Fitting an antibody Fv to a PqqD family chaperone

The binder covers a surface formed by strands, loops and neighbouring helices, where charged, polar and hydrophobic side chains lie close together. This surface belongs to a lasso peptide biosynthesis PqqD family chaperone from Parasphingorhabdus sp., possibly one domain of the full protein. Nothing here is measured in a laboratory: every structure and every outcome is a computer prediction.

Target: MTTTPMIDDKSRFVRSPDLVASELEGEVVLLSVESSHFYNLNRIGSRIWDLLDQPLSIPEICRELMAQFNVSPTDCESEVRQFIEKMLDQGLFRLA

Starting Fv: VH: EVQLVQSGAEVKKPGESLKISCRGSGYTFTDSWIGWVRQMPGKGLEWMGIINPGISFTRYSPSFQGQVTISADKSINTAYLQWSSLKASDTAMYYCARSKYEFFNFDGYFDYWGQGTLVTVSS VL: DIQMTQSPSSLSASVGDRVTITCRASQSIGSDLNWYQQKPGKTPKLLIYAASSLQSGVPSRFSGSGSGTDFTLTISSLQPEDFATYYCQQYDGSIYYSFGQGTKVEIK

Structure prediction before any mutation:
């Protein structure tokens, strides 16, 4: 199924369990033990991964990112939403 | 302008070693992956593997795992493909290609390609 | 491993014809499918990424469609310069790539 879950501003996300994560040069590399797939998150994606050690919503994620990076609120929300949707689709994040 | 410039054509004998290069310019070298693609004479494209030079992370196609070494020297914006002992069946055109990423390696497409390095291995 | 199968292996068509090439994945890959053109003796060139997004500088007669397992590249009005081999290529989100075997398009 290629669906994008309906996500609103109250939806909270957290890392999926049972992933092996390593950090290389400030970027997270993930191994899904179940699928044997590898994933490389860039620096911003790696920061989101770190934040989602505990449940956060998209507005909360954006607040943390805007505190660290020079990005507009509209661009941040749009890019974070796309990233969350992809990570849910890949089983790397889950709804909390 | 983004460019990938590969080293020149090689004529080798079986058993010899070889290291060919791919130099990137016109972009931040460590912000992209470099993939290697083989094309045997008259055949299609085969993905061999890929490297992220920024973190020195390499993935190989199962068909090429253990057959070649992919590496990079980010201080000179160069990726390498290397054989320790060439075989006649290694005769092919070898391309490097850039794969850019955001947050997560989303699209996995090769947007810029090197001109190719023809490797001929014969006795 | 995800196997990519292109159809047909080759075709001949006249200038002005509508040409359709298909690519089938052995399992769902969402929209993570790219198309390349390779003219004889030349390097490959990206045409379509993410199943349907046209790369900059590519003529609008090229289009891509599909998701999941079945994908199509269409050339709406074939031109003489479109004589080439076309490759689909998947990326499944795991830093793993594979190409279809190619479709050779010959102009009559």
């Amino acid at each position: 199924m290629t669906t994008t879950p309906m996500i609103d501003d109250k939806s909270r996300f957290v890392r999926s369990p049972d992933l092996v994560a390593s950090e290389l040069e400030g970027e997270v590399v993930l191994l899904s033990v179940e699928s044997s797939h590898f994933y490389n998150l860039n620096r911003i994606g790696s920061r989101i991964w770190d934040l989602l050690d505990q449940p956060l919503s998209i507005p909360e994620i954006c607040r943390e990112l805007m505190a660290q990076f020079n990005v507009s609120p509209t661009d941040c929300e749009s890019e974070v939403r796309q990233f969350i949707e992809k990570m849910l689709d890949q089983g790397l994040f889950r709804l909390a | 302008e983004v460019q990938l410039v590969q080293s020149g054509a090689e004529v080798k004998k079986p058993g010899e070693s070889l290291k060919i290069s791919c130099r990137g310019s016109g972009y931040t070298f460590t912000d992209s992956w470099i993939g290697w693609v083989r094309q045997m004479p008259g055949k299609g494209l085969e993905w061999m593997g890929i490297i992220n030079p920024g973190i020195s992370f390499t993935r190989y196609s199962p068909s090429f795992q253990g057959q070649v070494t992919i590496s990079a020297d980010k201080s000179i914006n160069t990726a390498y493909l290397q054989w320790s002992s060439l075989k006649a069946s290694d005769t092919a055109m070898y391309y490097c290609a850039r794969s850019k990423y955001e947050f997560f390696n989303f699209d996995g497409y090769f947007d810029y390609w090197g001109q190719g390095t023809l490797v001929t291995v014969s006795s | 491993d995800i196997q990519m199968t292109q159809s047909p292996s080759s075709l001949s068509a006249s200038v002005g014809d509508r040409v359709t090439i298909t690519c089938r994945a052995s399992q769902s890959i969402g929209s993570d499918l790219n198309w390349y053109q390779q003219k004889p003796g030349k390097t490959p060139k990206l045409l379509i990424y993410a199943a349907s997004s046209l790369q900059s500088g590519v003529p609008s007669r090229f289009s891509g469609s599909g998701s999941g397992t079945d994908f199509t590249l269409t050339i709406s009005s074939l031109q003489p310069e479109d004589f080439a081999t076309y490759y689909c290529q998947q990326y499944d989100g795991s830093i793993y790539y594979s190409f279809g075997q190619g479709t050779k398009v010959e102009i009559k």

Numbering runs sequentially along each chain. Binder residues are marked VH or VL, and unmarked residues are the target's. Each mutant is made from, and compared with, the current lead, initially the starting Fv.

What happens with VH I55S, F57Y and F104I plus VL G93D? In CDR-H2, VH Ile55 rests against Leu24, Glu25 and Glu27, and VH Phe57 against Leu24 and Phe38. VH Phe104 in CDR-H3 meets Leu41, Phe83 and Lys86, while VL Gly93 in CDR-L3 grazes Phe38, Tyr39 and Gln90.

Result: The mutant ranks lower and cannot be placed reliably on the target. Reduced hydrophobic contact may contribute.

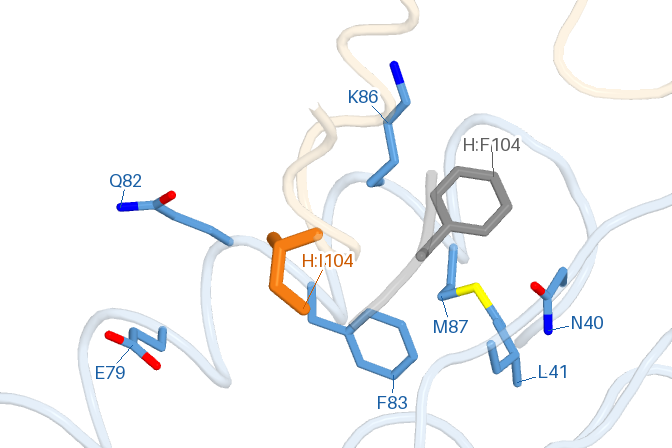
VH F104I is overlaid on the lead's pose near Leu41, Phe83 and Lys86, with the old side chain gray, the new one orange and target residues blue. Dashes in these pictures mark polar contacts in a single prediction; the text goes by what most predictions agree on, which may be fewer bonds.

How about VH Y101M with VL G30P and G93N? VH Tyr101 in CDR-H3 hydrogen-bonds to Glu27 and lies against Asn42. VL Gly30 in CDR-L1 has no lasting contact, and VL Gly93 only marginal ones.

Result: Computed binding goes down, and the pose is uncertain. Methionine cannot donate tyrosine's hydrogen bond, though replacing the glycines could also strain their loops.

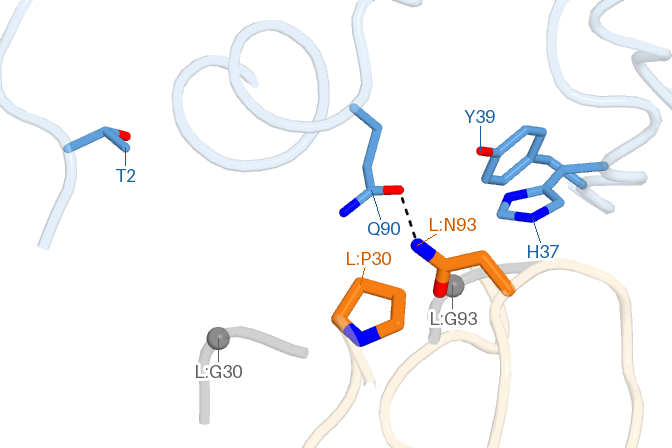
VL G93N and G30P are shown with His37, Tyr39 and Gln90.

What do VH G54H, I55R and F103M do? VH Gly54 skims Glu25, beside VH Ile55 on the Leu24 patch. VH Phe103 hydrogen-bonds to Asn42 through its backbone and leans on Ile44, Glu79 and Phe83.

Result: They are predicted to impair binding. No dependable pose emerges, so contacts cannot identify the cause.

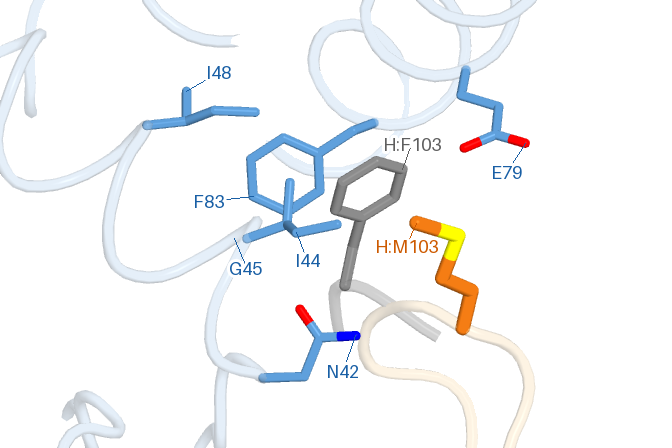
VH F103M is overlaid on the lead's pose near Asn42, Ile44 and Phe83.

What about VL D32Y alone? VL Asp32 in CDR-L1 forms a salt bridge with Lys86.

Result: It ranks lower, with no trustworthy placement. Neutral, bulky tyrosine cannot keep the salt bridge, which suggests that Lys86 favors an acidic partner.

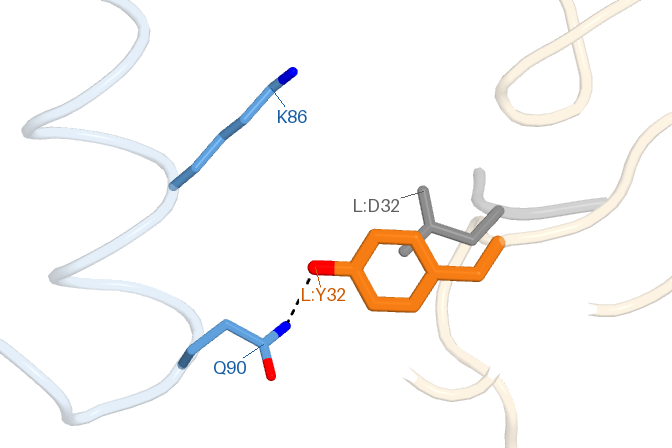
VL D32Y is shown with Lys86 and Gln90.

Where do VH W33Y, G54R, Y101R and F103Y take us? VH Trp33 in CDR-H1 lies against Asn40, VH Gly54 skims Glu25, VH Tyr101 bonds to Glu27, and VH Phe103 holds Asn42.

Result: The modelled interface improves, and this mutant becomes the current lead. VH Tyr33 hydrogen-bonds to Asn40, and both arginines form salt bridges with Glu27, although VH Arg54 sits near the like-charged Arg43. VH Tyr103 keeps a backbone bond to Asn42 and touches Ile44, Val71 and Glu79. Elsewhere, VH Asn52 gains a bond to Glu27 and framework VH Lys74 pairs with Glu25. Matching these acidic residues probably helps, but no replacement can take the credit alone.

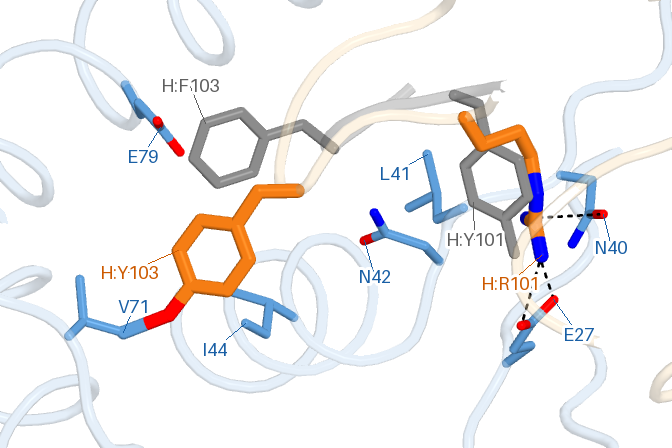
VH F103Y and Y101R are shown with the binders superimposed, near Glu27, Asn42, Ile44 and Glu79.

What follows from VH Y33I, F57V and N105L? VH Tyr33 bonds to Asn40, VH Phe57 now covers Val29, Phe38 and Asn40, and VH Asn105 in CDR-H3 brushes Gln82.

Result: Computed binding goes down sharply, leaving the pose unresolved. Losing a hydroxyl and aromatic coverage around Asn40 is a plausible reason.

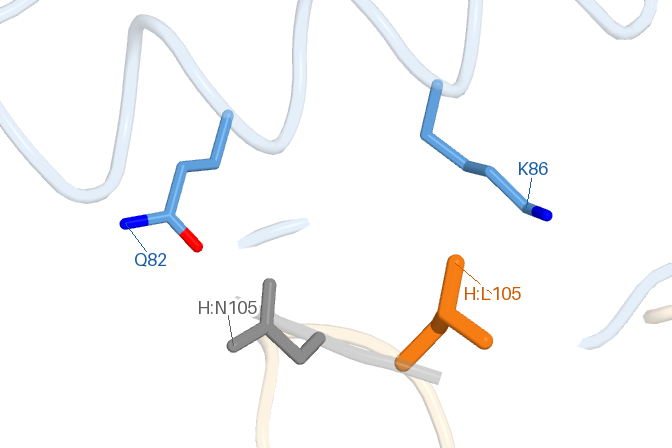
VH N105L is overlaid on the lead's pose beside Gln82 and Lys86.

What does VL G93W do by itself? VL Gly93 has only glancing contact with Phe38 and Tyr39.

Result: This mutant ranks higher and takes over as the current lead. The tryptophan lies against Phe83, Lys86 and Gln90, probably covering helix surface that glycine leaves bare.

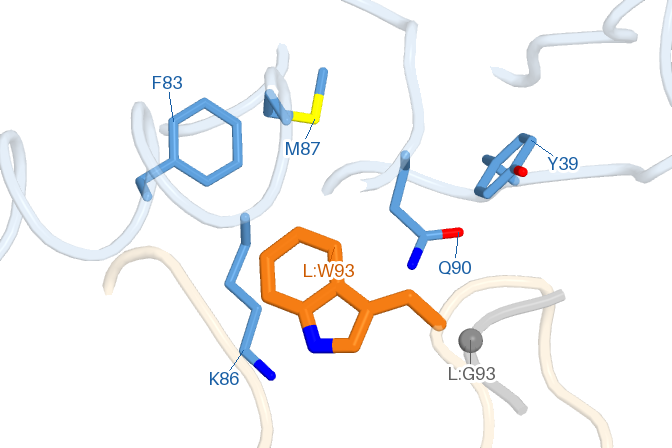
VL G93W is shown with Tyr39, Phe83, Lys86 and Gln90.

And VL I95L? VL Ile95 in CDR-L3 just reaches Phe38 and Asn40.

Result: Computed binding is about unchanged, so the current lead stays. Leucine only grazes Asn40, and VH Asn105 gains a bond to Gln82. Such a peripheral position apparently accepts either isomer.

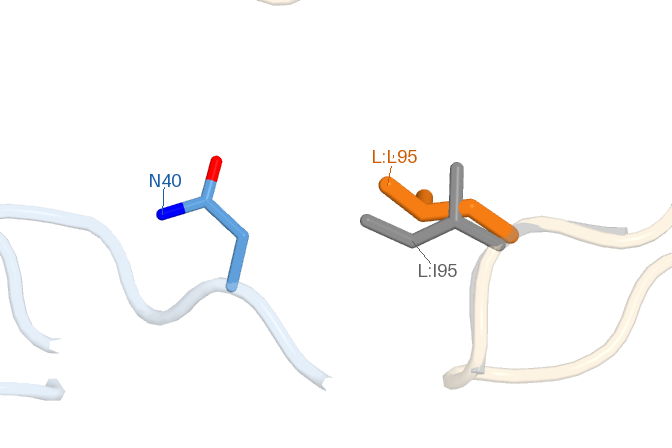
VL I95L is shown beside Asn40.

What if VL I95L comes with VH K100P and F104M? VH Lys100 in CDR-H3 has no persistent contact, and VL Ile95 is peripheral. VH Phe104 now sits among Ile44, Ile48, Leu65, Glu79, Val80 and Phe83.

Result: The modelled interface improves greatly, and all three replacements enter the current lead. VH Met104 occupies the same pocket, without reaching Leu65. VH Asn105 now bonds to the backbone of Glu79 and Phe83 and rests against Gln82. Flexible methionine may seat the loop better, or proline, which stays clear of the target, may stiffen it. Since VL I95L alone is neutral, the VH pair is the likelier source.

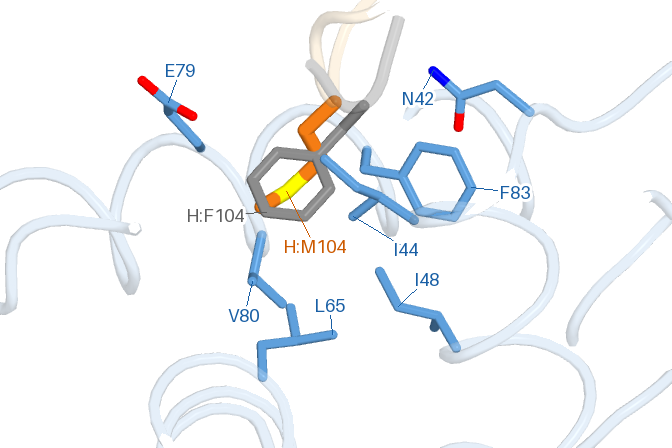
VH F104M is shown among Ile44, Ile48, Leu65, Val80 and Phe83.

How do VH R54K and I55P fare with VL W93I? VH Arg54 pairs with Glu27 and bonds to the Glu25 backbone, VH Ile55 touches Leu24 and Glu25, and VL Trp93 now covers Phe83, Lys86 and Met87.

Result: The mutant ranks far lower and has no reliable pose. Lysine keeps the charge but offers less hydrogen bonding, proline may distort CDR-H2, and isoleucine lacks tryptophan's breadth.

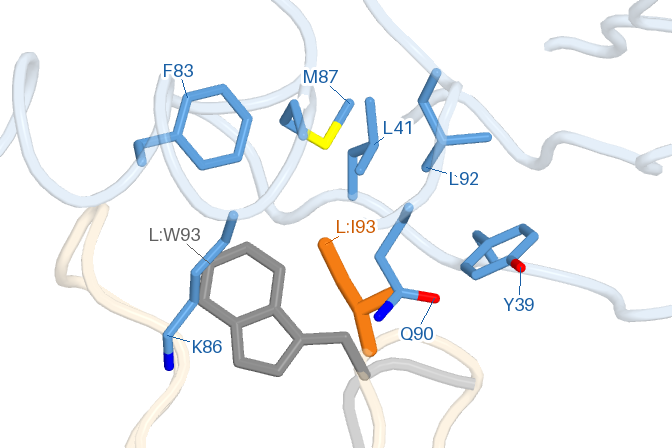
VL W93I is shown with Phe83, Lys86 and Met87.

What comes of VH Y33S, R101H and E102H? VH Tyr33 bonds to Asn40, VH Arg101 pairs with Glu27 and makes a backbone bond to Asn42, and VH Glu102 skims Asn42 and Ile44.

Result: They are predicted to impair binding severely. Serine loses steady contact, and both histidines make only faint ones. VH Asn105 loses its backbone partners and VH Arg59 leaves Phe38, despite new contacts from VH Tyr103 to Glu79 and VH Phe106 to Asn42. Serine is probably too short, and mostly neutral histidine a poor partner for Glu27.

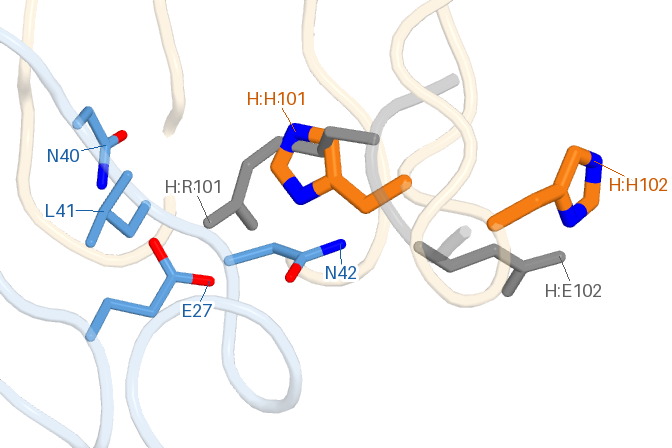
VH R101H and E102H are shown with Glu27, Asn40 and Asn42.

What about VH Y33A and F57Q with VL W93Y? VH Tyr33 and VH Phe57 meet at Asn40, and VL Trp93 lies on the helix at Phe83.

Result: The modelled interface deteriorates badly, and placement is uncertain. Stripping the rings from around Asn40 may suffice, so tyrosine at VL 93 cannot be judged separately.

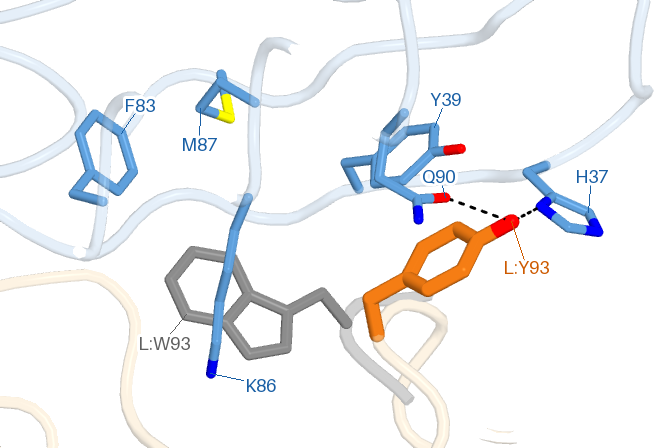
VL W93Y is shown with Tyr39, Phe83, Lys86 and Met87.

What happens with VH Y103Q and N105D plus VL L95D? VH Tyr103 makes a backbone bond to Asn42, VH Asn105 bonds to the backbone of Glu79 and Phe83, and VL Leu95 grazes Asn40.

Result: Computed binding goes down steeply. Glutamine keeps the Asn42 bond, but neither aspartate holds a contact, and VH Tyr33 lets go of Asn40. VH Asp31 gains a salt bridge with Arg43, and a little new packing appears, without making up the loss. Aspartate at VH 105 lacks asparagine's donor group and may be repelled by Glu79.

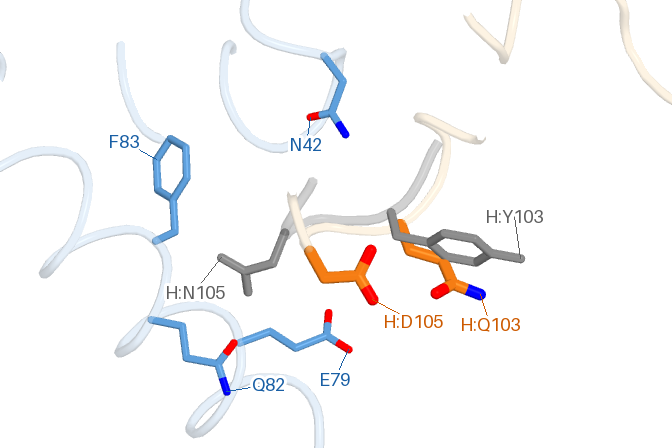
VH N105D and Y103Q are shown with Asn42, Glu79, Gln82 and Phe83.

How do VH N52S, I55Y and N105G compare? VH Asn52 in CDR-H2 bonds to Glu27 and Asn40, VH Ile55 touches Leu24 and Glu25, and VH Asn105 grips the helix backbone.

Result: This mutant ranks much lower, without a credible pose. Shortening both asparagines plausibly removes hydrogen bonds to strand and helix alike.

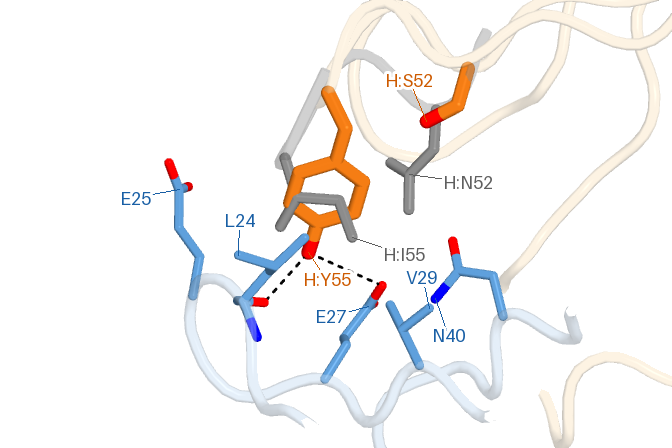
VH I55Y and N52S are shown with Leu24, Glu25, Glu27 and Asn40.

And VH I55A, R101Y and N105G with VL L95Y? The old residues respectively touch Leu24 and Glu25, engage Glu27 and Asn42, bond to the helix backbone, and graze Asn40.

Result: The set is predicted to impair binding heavily, and its position on the target is unsettled. Giving up both a salt bridge and the asparagine's bonds may explain this.

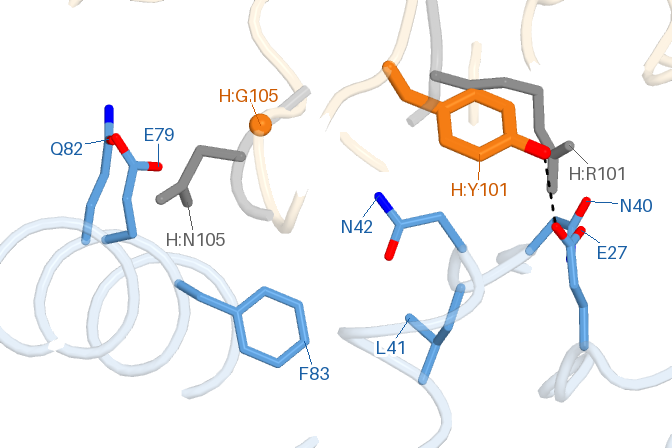
VH R101Y and N105G are shown with Glu27, Asn42, Glu79 and Phe83.

The best design carries VH W33Y, G54R, K100P, Y101R, F103Y and F104M with VL G93W and I95L. It ranks far higher than the start, and its interface is predicted with confidence.

Final Fv: VH: EVQLVQSGAEVKKPGESLKISCRGSGYTFTDSYIGWVRQMPGKGLEWMGIINPRISFTRYSPSFQGQVTISADKSINTAYLQWSSLKASDTAMYYCARSPREYMNFDGYFDYWGQGTLVTVSS VL: DIQMTQSPSSLSASVGDRVTITCRASQSIGSDLNWYQQKPGKTPKLLIYAASSLQSGVPSRFSGSGSGTDFTLTISSLQPEDFATYYCQQYDWSLYYSFGQGTKVEIK

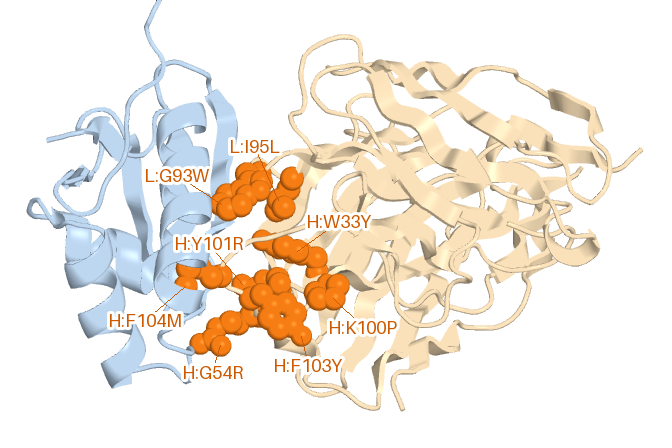
The final complex shows the target in pale blue, the binder in pale orange and side chains that differ from the start as orange spheres.

What does this target want? On the strands, the predictions favor arginines at VH 54 and 101 facing Glu27, Tyr33 and Asn52 of VH bonding to Asn40, and hydrophobic side chains at VH 55 and 57 over Leu24, Val29 and Phe38. On the helices, they favor methionine at VH 104 among Ile44, Ile48, Val80 and Phe83, with proline at VH 100 behind it in the loop and asparagine at VH 105 bonding to the target backbone. Tryptophan at VL 93 and aspartate at VL 32, both meeting Lys86, have the clearest support because each position is tested alone.

The predictions disfavor giving up the Lys86 salt bridge, removing charge opposite Glu27, shrinking the aromatics around Asn40, or putting acid or glycine at VH 105. All but the first of these warnings rest on combined replacements and are less certain.